# Minibinder substitutions against polynucleotide kinase

An arginine projecting from a helix of polynucleotide kinase marked this binding site, forming a positive patch with other arginines beside a stretch of nonpolar surface. The starting design, a 71-residue minibinder, laid its first helix along that target helix and paired its fourth strand with a target strand. All structures and binding effects described here were predicted by computation, and none was measured.

Target sequence: MTTAEQVHQDAVAGPKVTVVTVSGDRQHGKTHILLDLVAGELRRGRFVLYETSDWPVAQEHHRNLVDVHLMPGIDVLERVCRSANDLSVRHRFGGRVQFLSIGRSRSGAHYRADTYVFDDVPVPRELLYGPPARIYHAPRADDRLFW

Starting binder sequence: MKKDDRYKKDYRFLSEIIQEILDSDPDDEDVVVKDKNDGVKIVVEIPDGGPTLTFRLGGHYFKIKIDDIPR

Modelled complex:
Amino acid sequence: MTTAEQVHQDAVAGPKVTVVTVSGDRQHGKTHILLDLVAGELRRGRFVLYETSDWPVAQEHHRNLVDVHLMPGIDVLERVCRSANDLSVRHRFGGRVQFLSIGRSRSGAHYRADTYVFDDVPVPRELLYGPPARIYHAPRADDRLFW
Amino acid sequence: MKKDDRYKKDYRFLSEIIQEILDSDPDDEDVVVKDKNDGVKIVVEIPDGGPTLTFRLGGHYFKIKIDDIPR
């Protein structure tokens, strides 16, 4: 192992886990915000894992990311996958997102991402104390924070 | 018609502010109030626990809290 590899990891990933919590009185608006943030992560060359409650929800969010949040004249997409086992997008600037749902994730699929999104699902506790990451979270049943 | 199309630019503006806060070296004294399309005001407060954004969009209220987890 070299000193250059250690310095590179610290400079790219940063030293911390950051959690961005999106609360509101409406779930659809929260998902819209999350998908805009994902688009920004893709433009920044980041690898994103997007967790949802079930596969049909993941399919809908994948479609909306591509059709609504990524802009055809600005976001050049190198790959868009919509198969039974792969909901993903790869951006020309190196960013990519993989959509996942509870029950379809394999134990190895969540190891290393720059950014995690938990849309109406809980954040796994081990991520809070793991390697540096950015976490976007829209909590379930959190509408009472705004009255 | 697509839901929320009327507010698409306002949502994008918000996401850009969030990501600027996340990507910059934080300072604790910025308050940003924007009035766009007769209704979108974004107030950024930076208390000791980290930035909080509150805003109203499309008749709905949102709060965004940014927390750094200590090592």
């Amino acid at each position: 192992m070299t000193t250059a590899e250690q310095v590179h990891q610290d400079a790219v990933a940063g030293p911390k886990v950051t959690v961005v919590t999106v609360s509101g009185d409406r779930q659809h608006g929260k998902t819209h915000i999350l998908l805009d943030l994902v688009a920004g992560e893709l433009r920044r060359g980041r690898f994103v894992l997007y967790e949802t409650s079930d596969w049909p929800v993941a399919q809908e969010h994948h479609r909306n990311l591509v059709d609504v949040h990524l802009m055809p004249g600005i976001d050049v997409l190198e790959r868009v996958c919509r198969s039974a086992n792969d909901l993903s997008v790869r951006h020309r600037f190196g960013g990519r997102v993989q959509f996942l749902s509870i029950g379809r994730s394999r134990s190895g699929a969540h190891y290393r991402a720059d950014t995690y999104v938990f849309d109406d699902v809980p954040v796994p506790r081990e991520l809070l104390y793991g390697p540096p990451a950015r976490i976007y979270h829209a909590p379930r049943a959190d509408d009472r924070l705004f009255w | 018609m697509k839901k929320d199309d009327r507010y698409k630019k306002d949502y994008r503006f918000l996401s850009e502010i969030i990501q600027e806060i996340l990507d910059s070296d934080p300072d604790d004294e910025d308050v940003v109030v924007k009035d766009k399309n007769d209704g979108v005001k974004i107030v950024v407060e930076i208390p000791d626990g980290g930035p909080t954004l509150t805003f109203r969009l499309g008749g709905h209220y949102f709060k965004i809290k940014i927390d750094d987890i200590p090592r």

Each trial was made on the running best, initially the starting design, and compared with it.

## Trial 1: R71Y

R71Y was predicted to leave the binder about as potent at binding the target as the running best. The binder's C-terminal arginine had hydrogen-bonded to the backbone of target P15 and G130 and rested on P132. Tyrosine only packed against P15, which suggested that those hydrogen bonds contributed little. The starting design was kept.

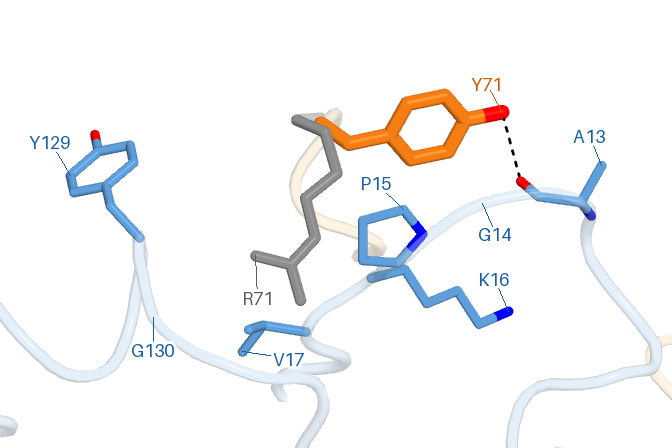
R71Y near target P15, K16 and G130, with the old side chain gray, the new one orange and target residues blue. Here and below, any dashes link polar atoms that lie close in one sampled model; a bond that most other predictions lack is treated as absent in the text.

## Trial 2: D4N + D23L + Y61D

The modelled grip of the D4N + D23L + Y61D variant neither tightened nor loosened appreciably. Position 4, in the binder's first helix, made no lasting contact either way. Leucine at 23 gave up salt bridges to target R44, R46 and R134, and aspartate at 61 lost the backbone pairing with target D25. Binder S15 gained a hydrogen bond to target D36, while binder Q19 lost one to R44. The separate effects could not be untangled, and none of the substitutions was kept.

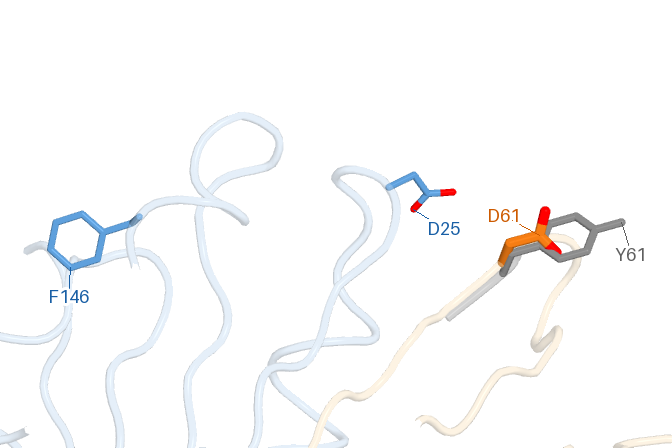
Y61D with target D25 and F146.

## Trial 3: R71L

Predicted binding after R71L was essentially unchanged. Leucine replaced the arginine's hydrogen bonds with nonpolar contact against target P15, K16 and P132, and binder S15 again bonded to target D36. The terminus apparently did not need a charge. Arginine stayed.

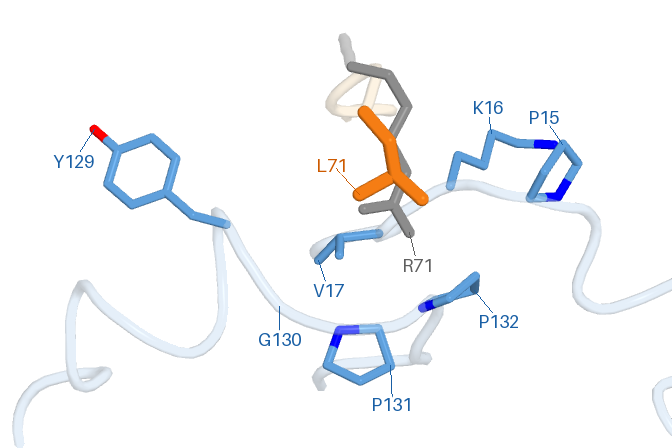
R71L among target P15, K16, G130 and P132.

## Trial 4: R71S

R71S left the binder about as potent as the running best in the prediction. The short serine only grazed target P15 and K16, giving up the arginine's hydrogen bonds and packing. Bulk seemed dispensable here too, and the substitution was not adopted.

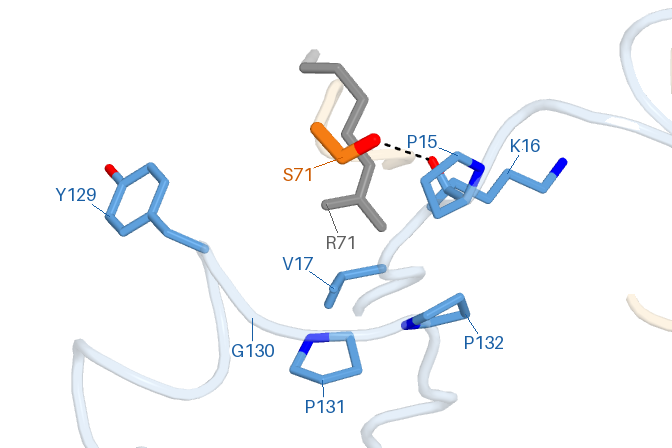
R71S beside target P15, K16 and P132.

## Trial 5: Y11N

The predicted grip of the Y11N variant stayed much the same. Tyrosine in the binder's first helix had covered target H32 and I33, whereas the smaller, polar asparagine lay against D36. Binder E16 gained a salt bridge with target R44, and binder Q19 bonded to R134 instead of R44 while losing its packing on L37. The new contacts may have offset the losses. Tyrosine was retained.

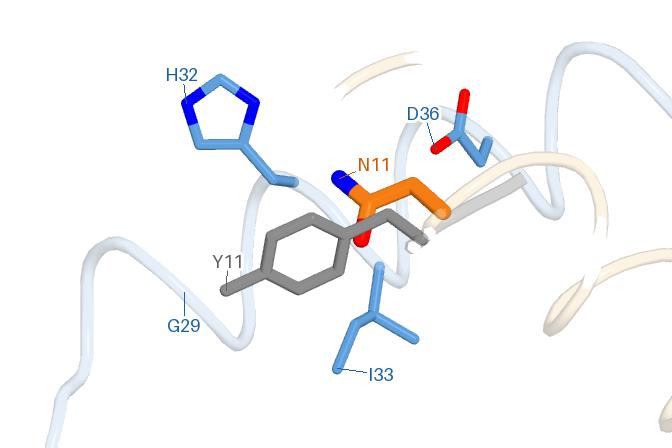
Y11N facing target H32, I33 and D36.

## Trial 6: R71K

Computed binding after R71K was about level with the running best. Lysine preserved the positive charge but held no stable contact with the target. With aromatic, aliphatic, small and basic replacements all tolerated, the binder's last residue appeared to matter little. The starting design remained the running best.

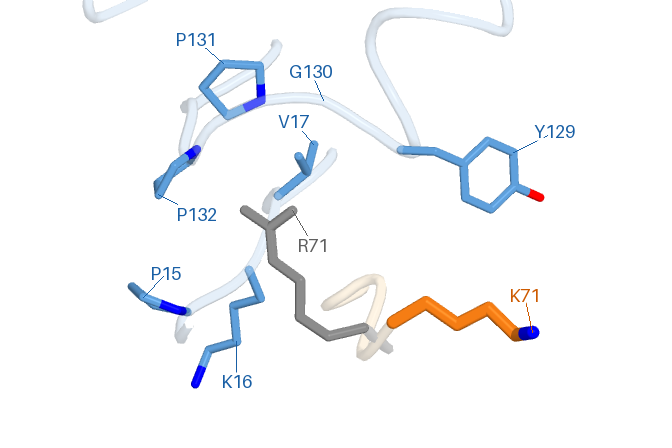
R71K near target P15, G130 and P132.

## Trial 7: D67E

D67E was predicted to make the binder more potent at binding the target. Both residues, in the binder's fourth strand, paired with target V19 through the backbone, and binder F62 lost its contact with target K30, so the contacts did not explain the gain. Glutamate generally suits a β-strand better than aspartate and may have steadied the pairing. D67E was carried forward.

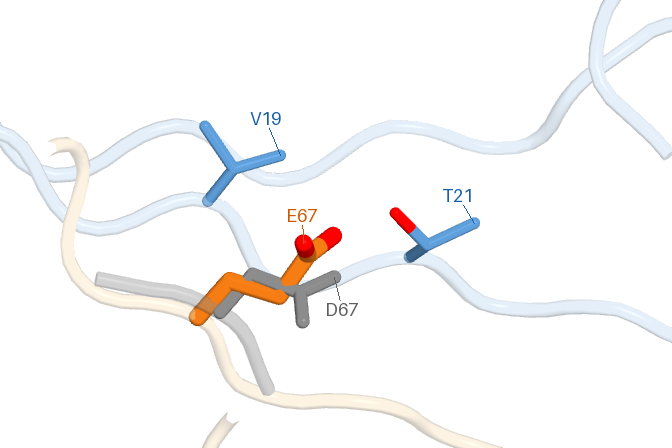
D67E alongside target V19 and T21.

## Trial 8: I66Q

The predicted grip of the I66Q variant loosened drastically. Isoleucine in the binder's fourth strand had packed against target V20. With glutamine, the complex could not be modelled with confidence, so no new contacts could be assigned. A polar amide probably fitted poorly where a branched hydrophobic side chain had joined the two proteins. I66 was kept.

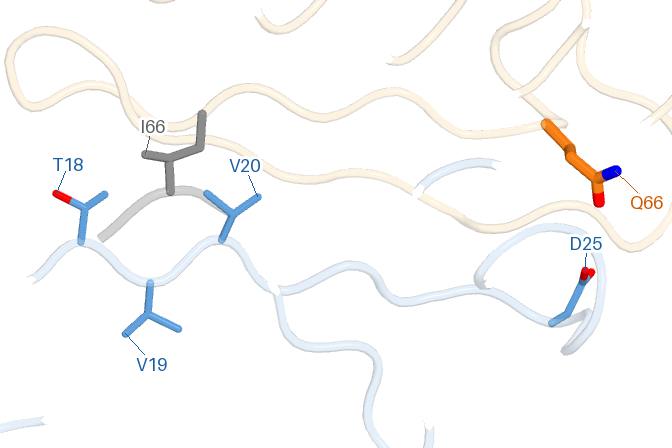
I66Q, with the variant laid onto the earlier design's pose, near target T18, V19 and V20.

## Trial 9: Q19R

Predicted binding after Q19R was reduced. Glutamine in the binder's first helix had hydrogen-bonded to target E41, R44, Y136 and the L37 backbone. Arginine kept only the backbone bond and some packing on G40 and R44, bringing its positive charge close to that of R44. Binder D23 also lost its salt bridge to target R46. Charge repulsion plausibly outweighed gains elsewhere, including a salt bridge from binder R12 to target D36. Q19R was dropped.

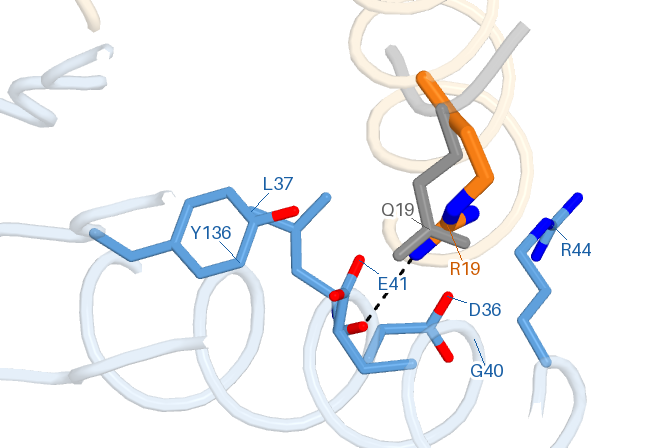
Q19R among target L37, E41, R44 and Y136.

## Trial 10: I69V

I69V left the binder's expected potency roughly where it was. In the binder's C-terminal loop, valine preserved the backbone pairing with target V17 and the packing on V17 and L128, exchanging contact with V19 for Y129. Either branched hydrophobic residue seemed adequate for this nonpolar patch. Isoleucine stayed.

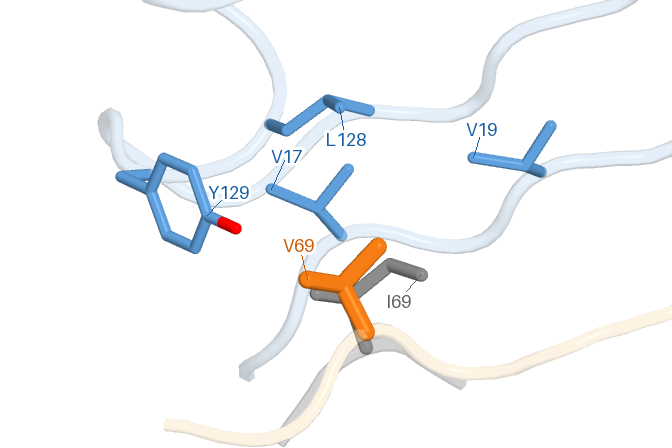
I69V against target V17, V19, L128 and Y129.

## Trial 11: D68L

The modelled grip of the D68L variant loosened. Aspartate at the end of the binder's fourth strand had hydrogen-bonded to target T18. Leucine could not make that side-chain bond and only brushed target K16, V17 and T18, while binder D23 lost its salt bridge to target R46. A polar partner had apparently been given up with little packing in return, and D68 was retained.

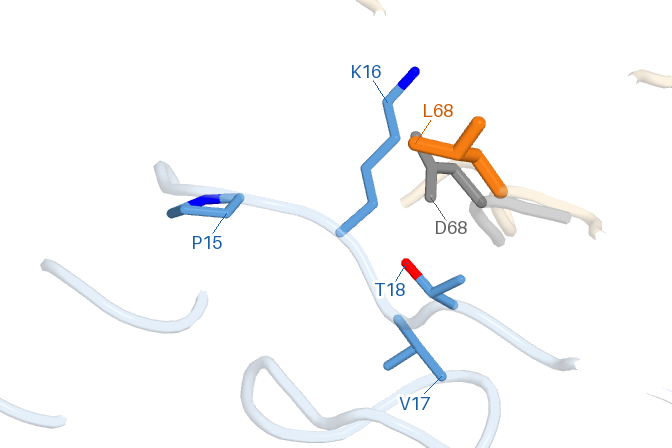
D68L beside target K16, V17 and T18.

## Trial 12: F62L

Predicted binding after F62L improved. Phenylalanine in the binder's fourth strand had packed on target G29 and I33, and leucine reached K30 as well. Binder Y11 gained contact with target G29, and binder Y61 with G24 and D25, although the binder's I64 lost target V22 and its D23 lost target R46. The smaller hydrophobic side chain may have let its neighbours settle closer to the start of the target helix. F62L joined D67E in the running best.

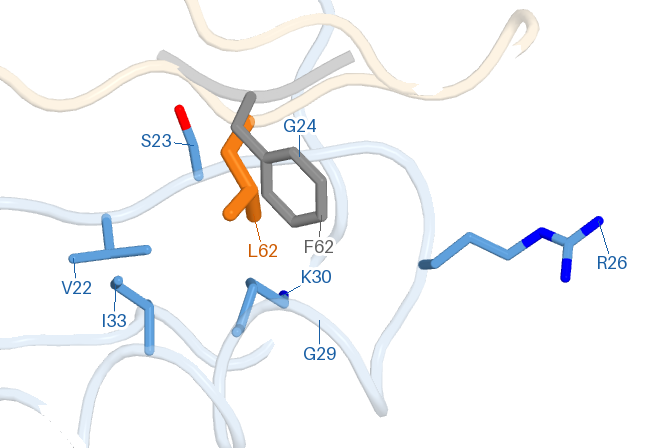
F62L near target G24, G29, K30 and I33.

## Trial 13: L57V + L62F + K63I

L57V + L62F + K63I was predicted to make the binder more potent than the running best. Position 57, in the binder's third strand, had no persistent target contact before or after. The restored F62 packed on target G24, G29, K30 and I33. Isoleucine at 63 kept lysine's main-chain pairing with target S23, lost a further hydrogen bond to that residue, and added packing on F146. Binder I64 regained target V22, while the packing that binder Y11 and Y61 had gained in trial 12 disappeared.

The contact with F146 and the strand preference of valine and isoleucine were plausible contributors, but no variant isolated any one substitution in this background. All three were carried forward, undoing F62L.

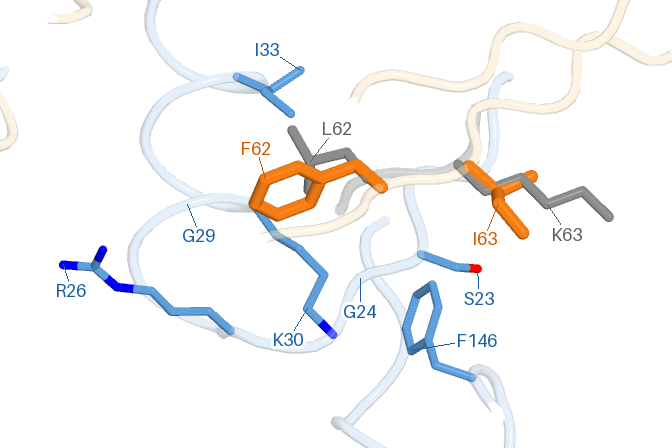
L62F and K63I with target S23, G29, K30, I33 and F146.

## Trial 14: Q19I

The computed grip of the Q19I variant was about the same. Isoleucine gave up all of glutamine's hydrogen bonds but still packed on target L37, G40 and R44, and binder D23 recovered its salt bridge to target R46. The bonds therefore seemed replaceable, which supported charge repulsion as the explanation for Q19R. Glutamine was kept.

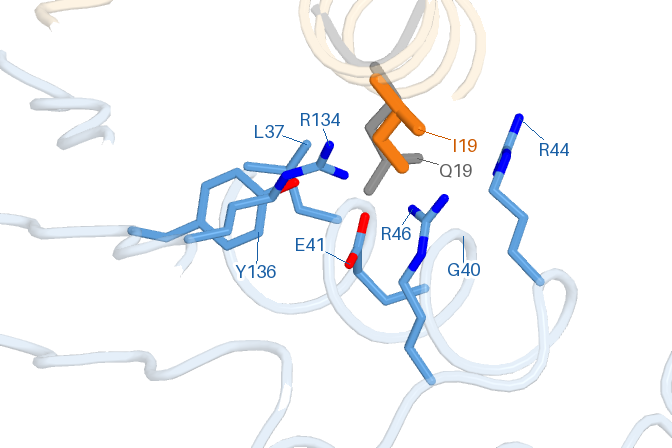
Q19I among target L37, G40, R44 and Y136.

## Trial 15: S15I

Predicted binding after S15I fell sharply. Like serine, isoleucine at this position in the binder's first helix touched target D36 and L37. However, binder L14 lost its packing on target I33, binder Q19 its packing on L37, and binder Y61 its backbone pairing with D25. The branched side chain probably wedged apart two closely fitted helices, with effects reaching the strand. S15 stayed.

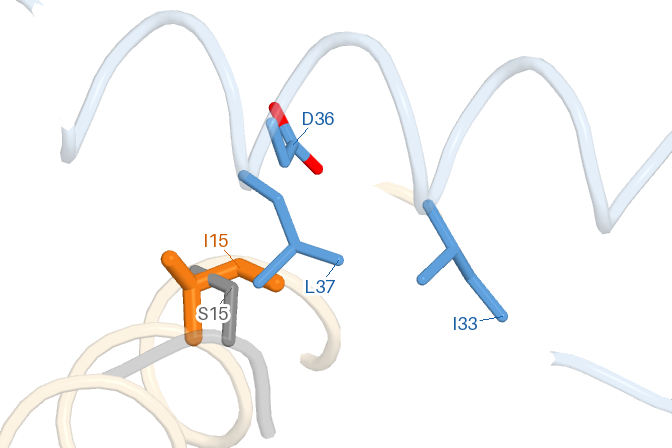
S15I facing target I33, D36 and L37.

## Trial 16: K8F

K8F was predicted to make the binder less potent at binding the target. Lysine, early in the binder's first helix, had rested against target V68. Phenylalanine kept that contact and added target H32, so the contacts did not account for the decline. A flexible, charged residue may simply have suited this edge of the interface better. K8F was discarded.

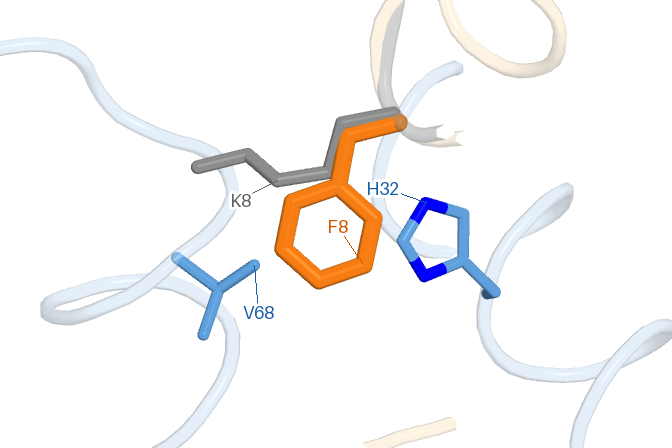
K8F with target H32 and V68.

## Trial 17: M1G

The expected grip of the M1G variant hardly changed. Neither methionine nor glycine at the binder's N-terminus held a contact with the target, so removing the side chain presumably cost the interface nothing. The running best stood.

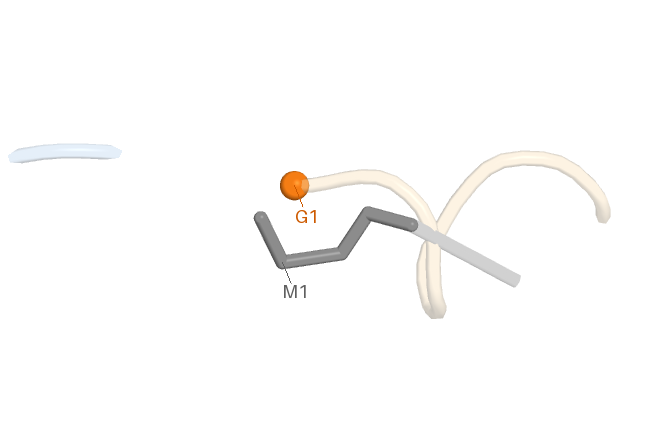
M1G, with the old binder laid onto the new pose and no target residue close enough to draw.

## Trial 18: K3P + D5E + Y61E

Predicted binding after K3P + D5E + Y61E was roughly unchanged. At the start of the binder's first helix, proline at 3 touched target H32, which lysine had not, and position 5 remained out of contact. Glutamate at 61 kept the main-chain pairing with target D25 but lost an additional hydrogen bond to it. As in trial 2, the tyrosine ring appeared dispensable, though accompanying substitutions could have masked an effect. None was adopted.

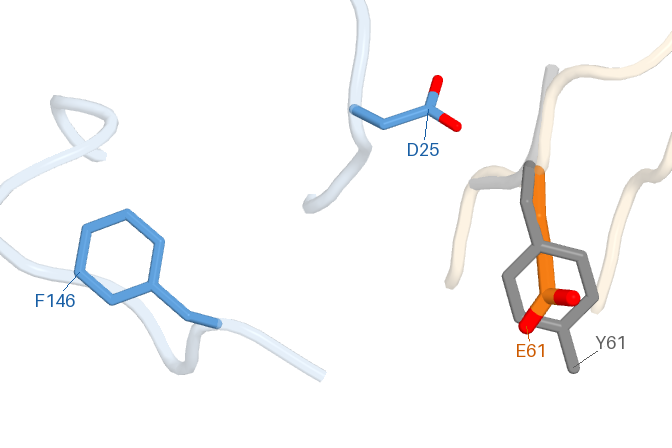
Y61E with target D25 and F146.

## Trial 19: F62P

F62P was predicted to make the binder far less potent at binding the target. Proline touched target V22, H28 and I33, abandoning phenylalanine's contacts with G24, G29 and K30. Binder K8 gained contact with target H32 and binder Y11 with H28, but the binder's R12, L14 and H60 lost their packing on target M71, packing on I33 and hydrogen bond to D25, respectively. Unlike leucine or phenylalanine, proline restricts the backbone, and it probably distorted the strand while filling the space poorly. F62 was retained.

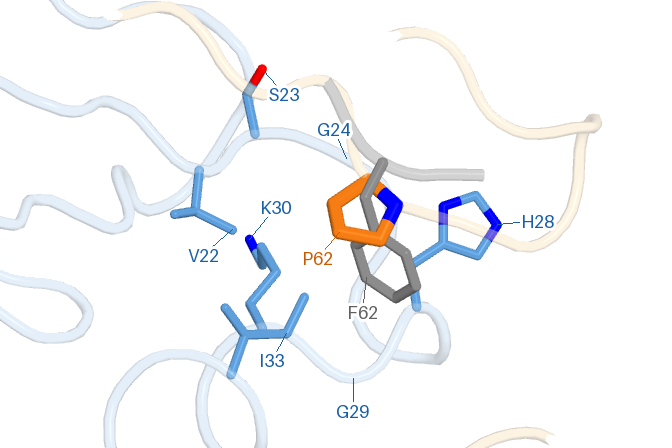
F62P among target V22, H28, G29, K30 and I33.

## The final design

The best design overall came from trial 13 and differed from the start by L57V + K63I + D67E. It was predicted to bind far better than the starting design, with a confidently modelled interface.

Final binder sequence: MKKDDRYKKDYRFLSEIIQEILDSDPDDEDVVVKDKNDGVKIVVEIPDGGPTLTFRVGGHYFIIKIEDIPR

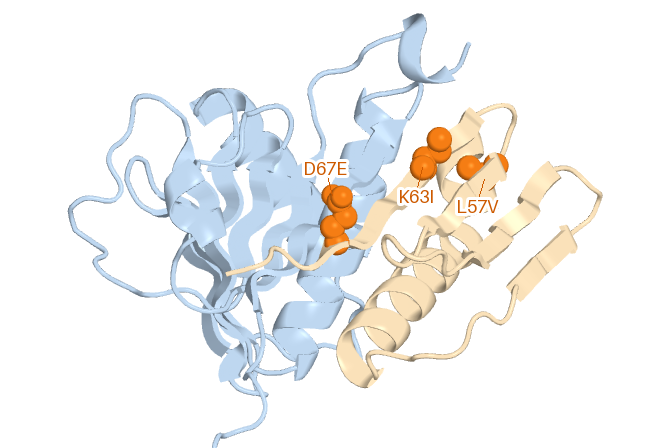
The whole final complex, with the target pale blue, the binder pale orange and side chains that differ from the start as orange spheres.

## What this target wants from a binder

The predictions favored an intact strand pairing, running through binder positions 61, 63, 65, 67 and 69 against target D25, S23, T21, V19 and V17. Along it, they favored hydrophobic I66 over target V20, phenylalanine or leucine at 62 against target G29, K30 and I33, and isoleucine or valine at 69. Glutamate was preferred to aspartate at 67, and aspartate to leucine at 68, next to target T18. I63, against target F146, was favored only as part of a group with V57 and F62.

On the binder's helix, the predictions favored a small residue at 15, an uncharged glutamine or isoleucine at 19, and lysine over phenylalanine at 8. Binder L14, I18 and L22 supplied nonpolar packing but were never varied. Both terminal residues tolerated change, as did position 11 in its one test.

The choices most strongly disfavored in the predictions were polar glutamine at 66, bulky isoleucine at 15 and proline at 62. Positive charge at 19, beside target R44, carried a smaller predicted penalty.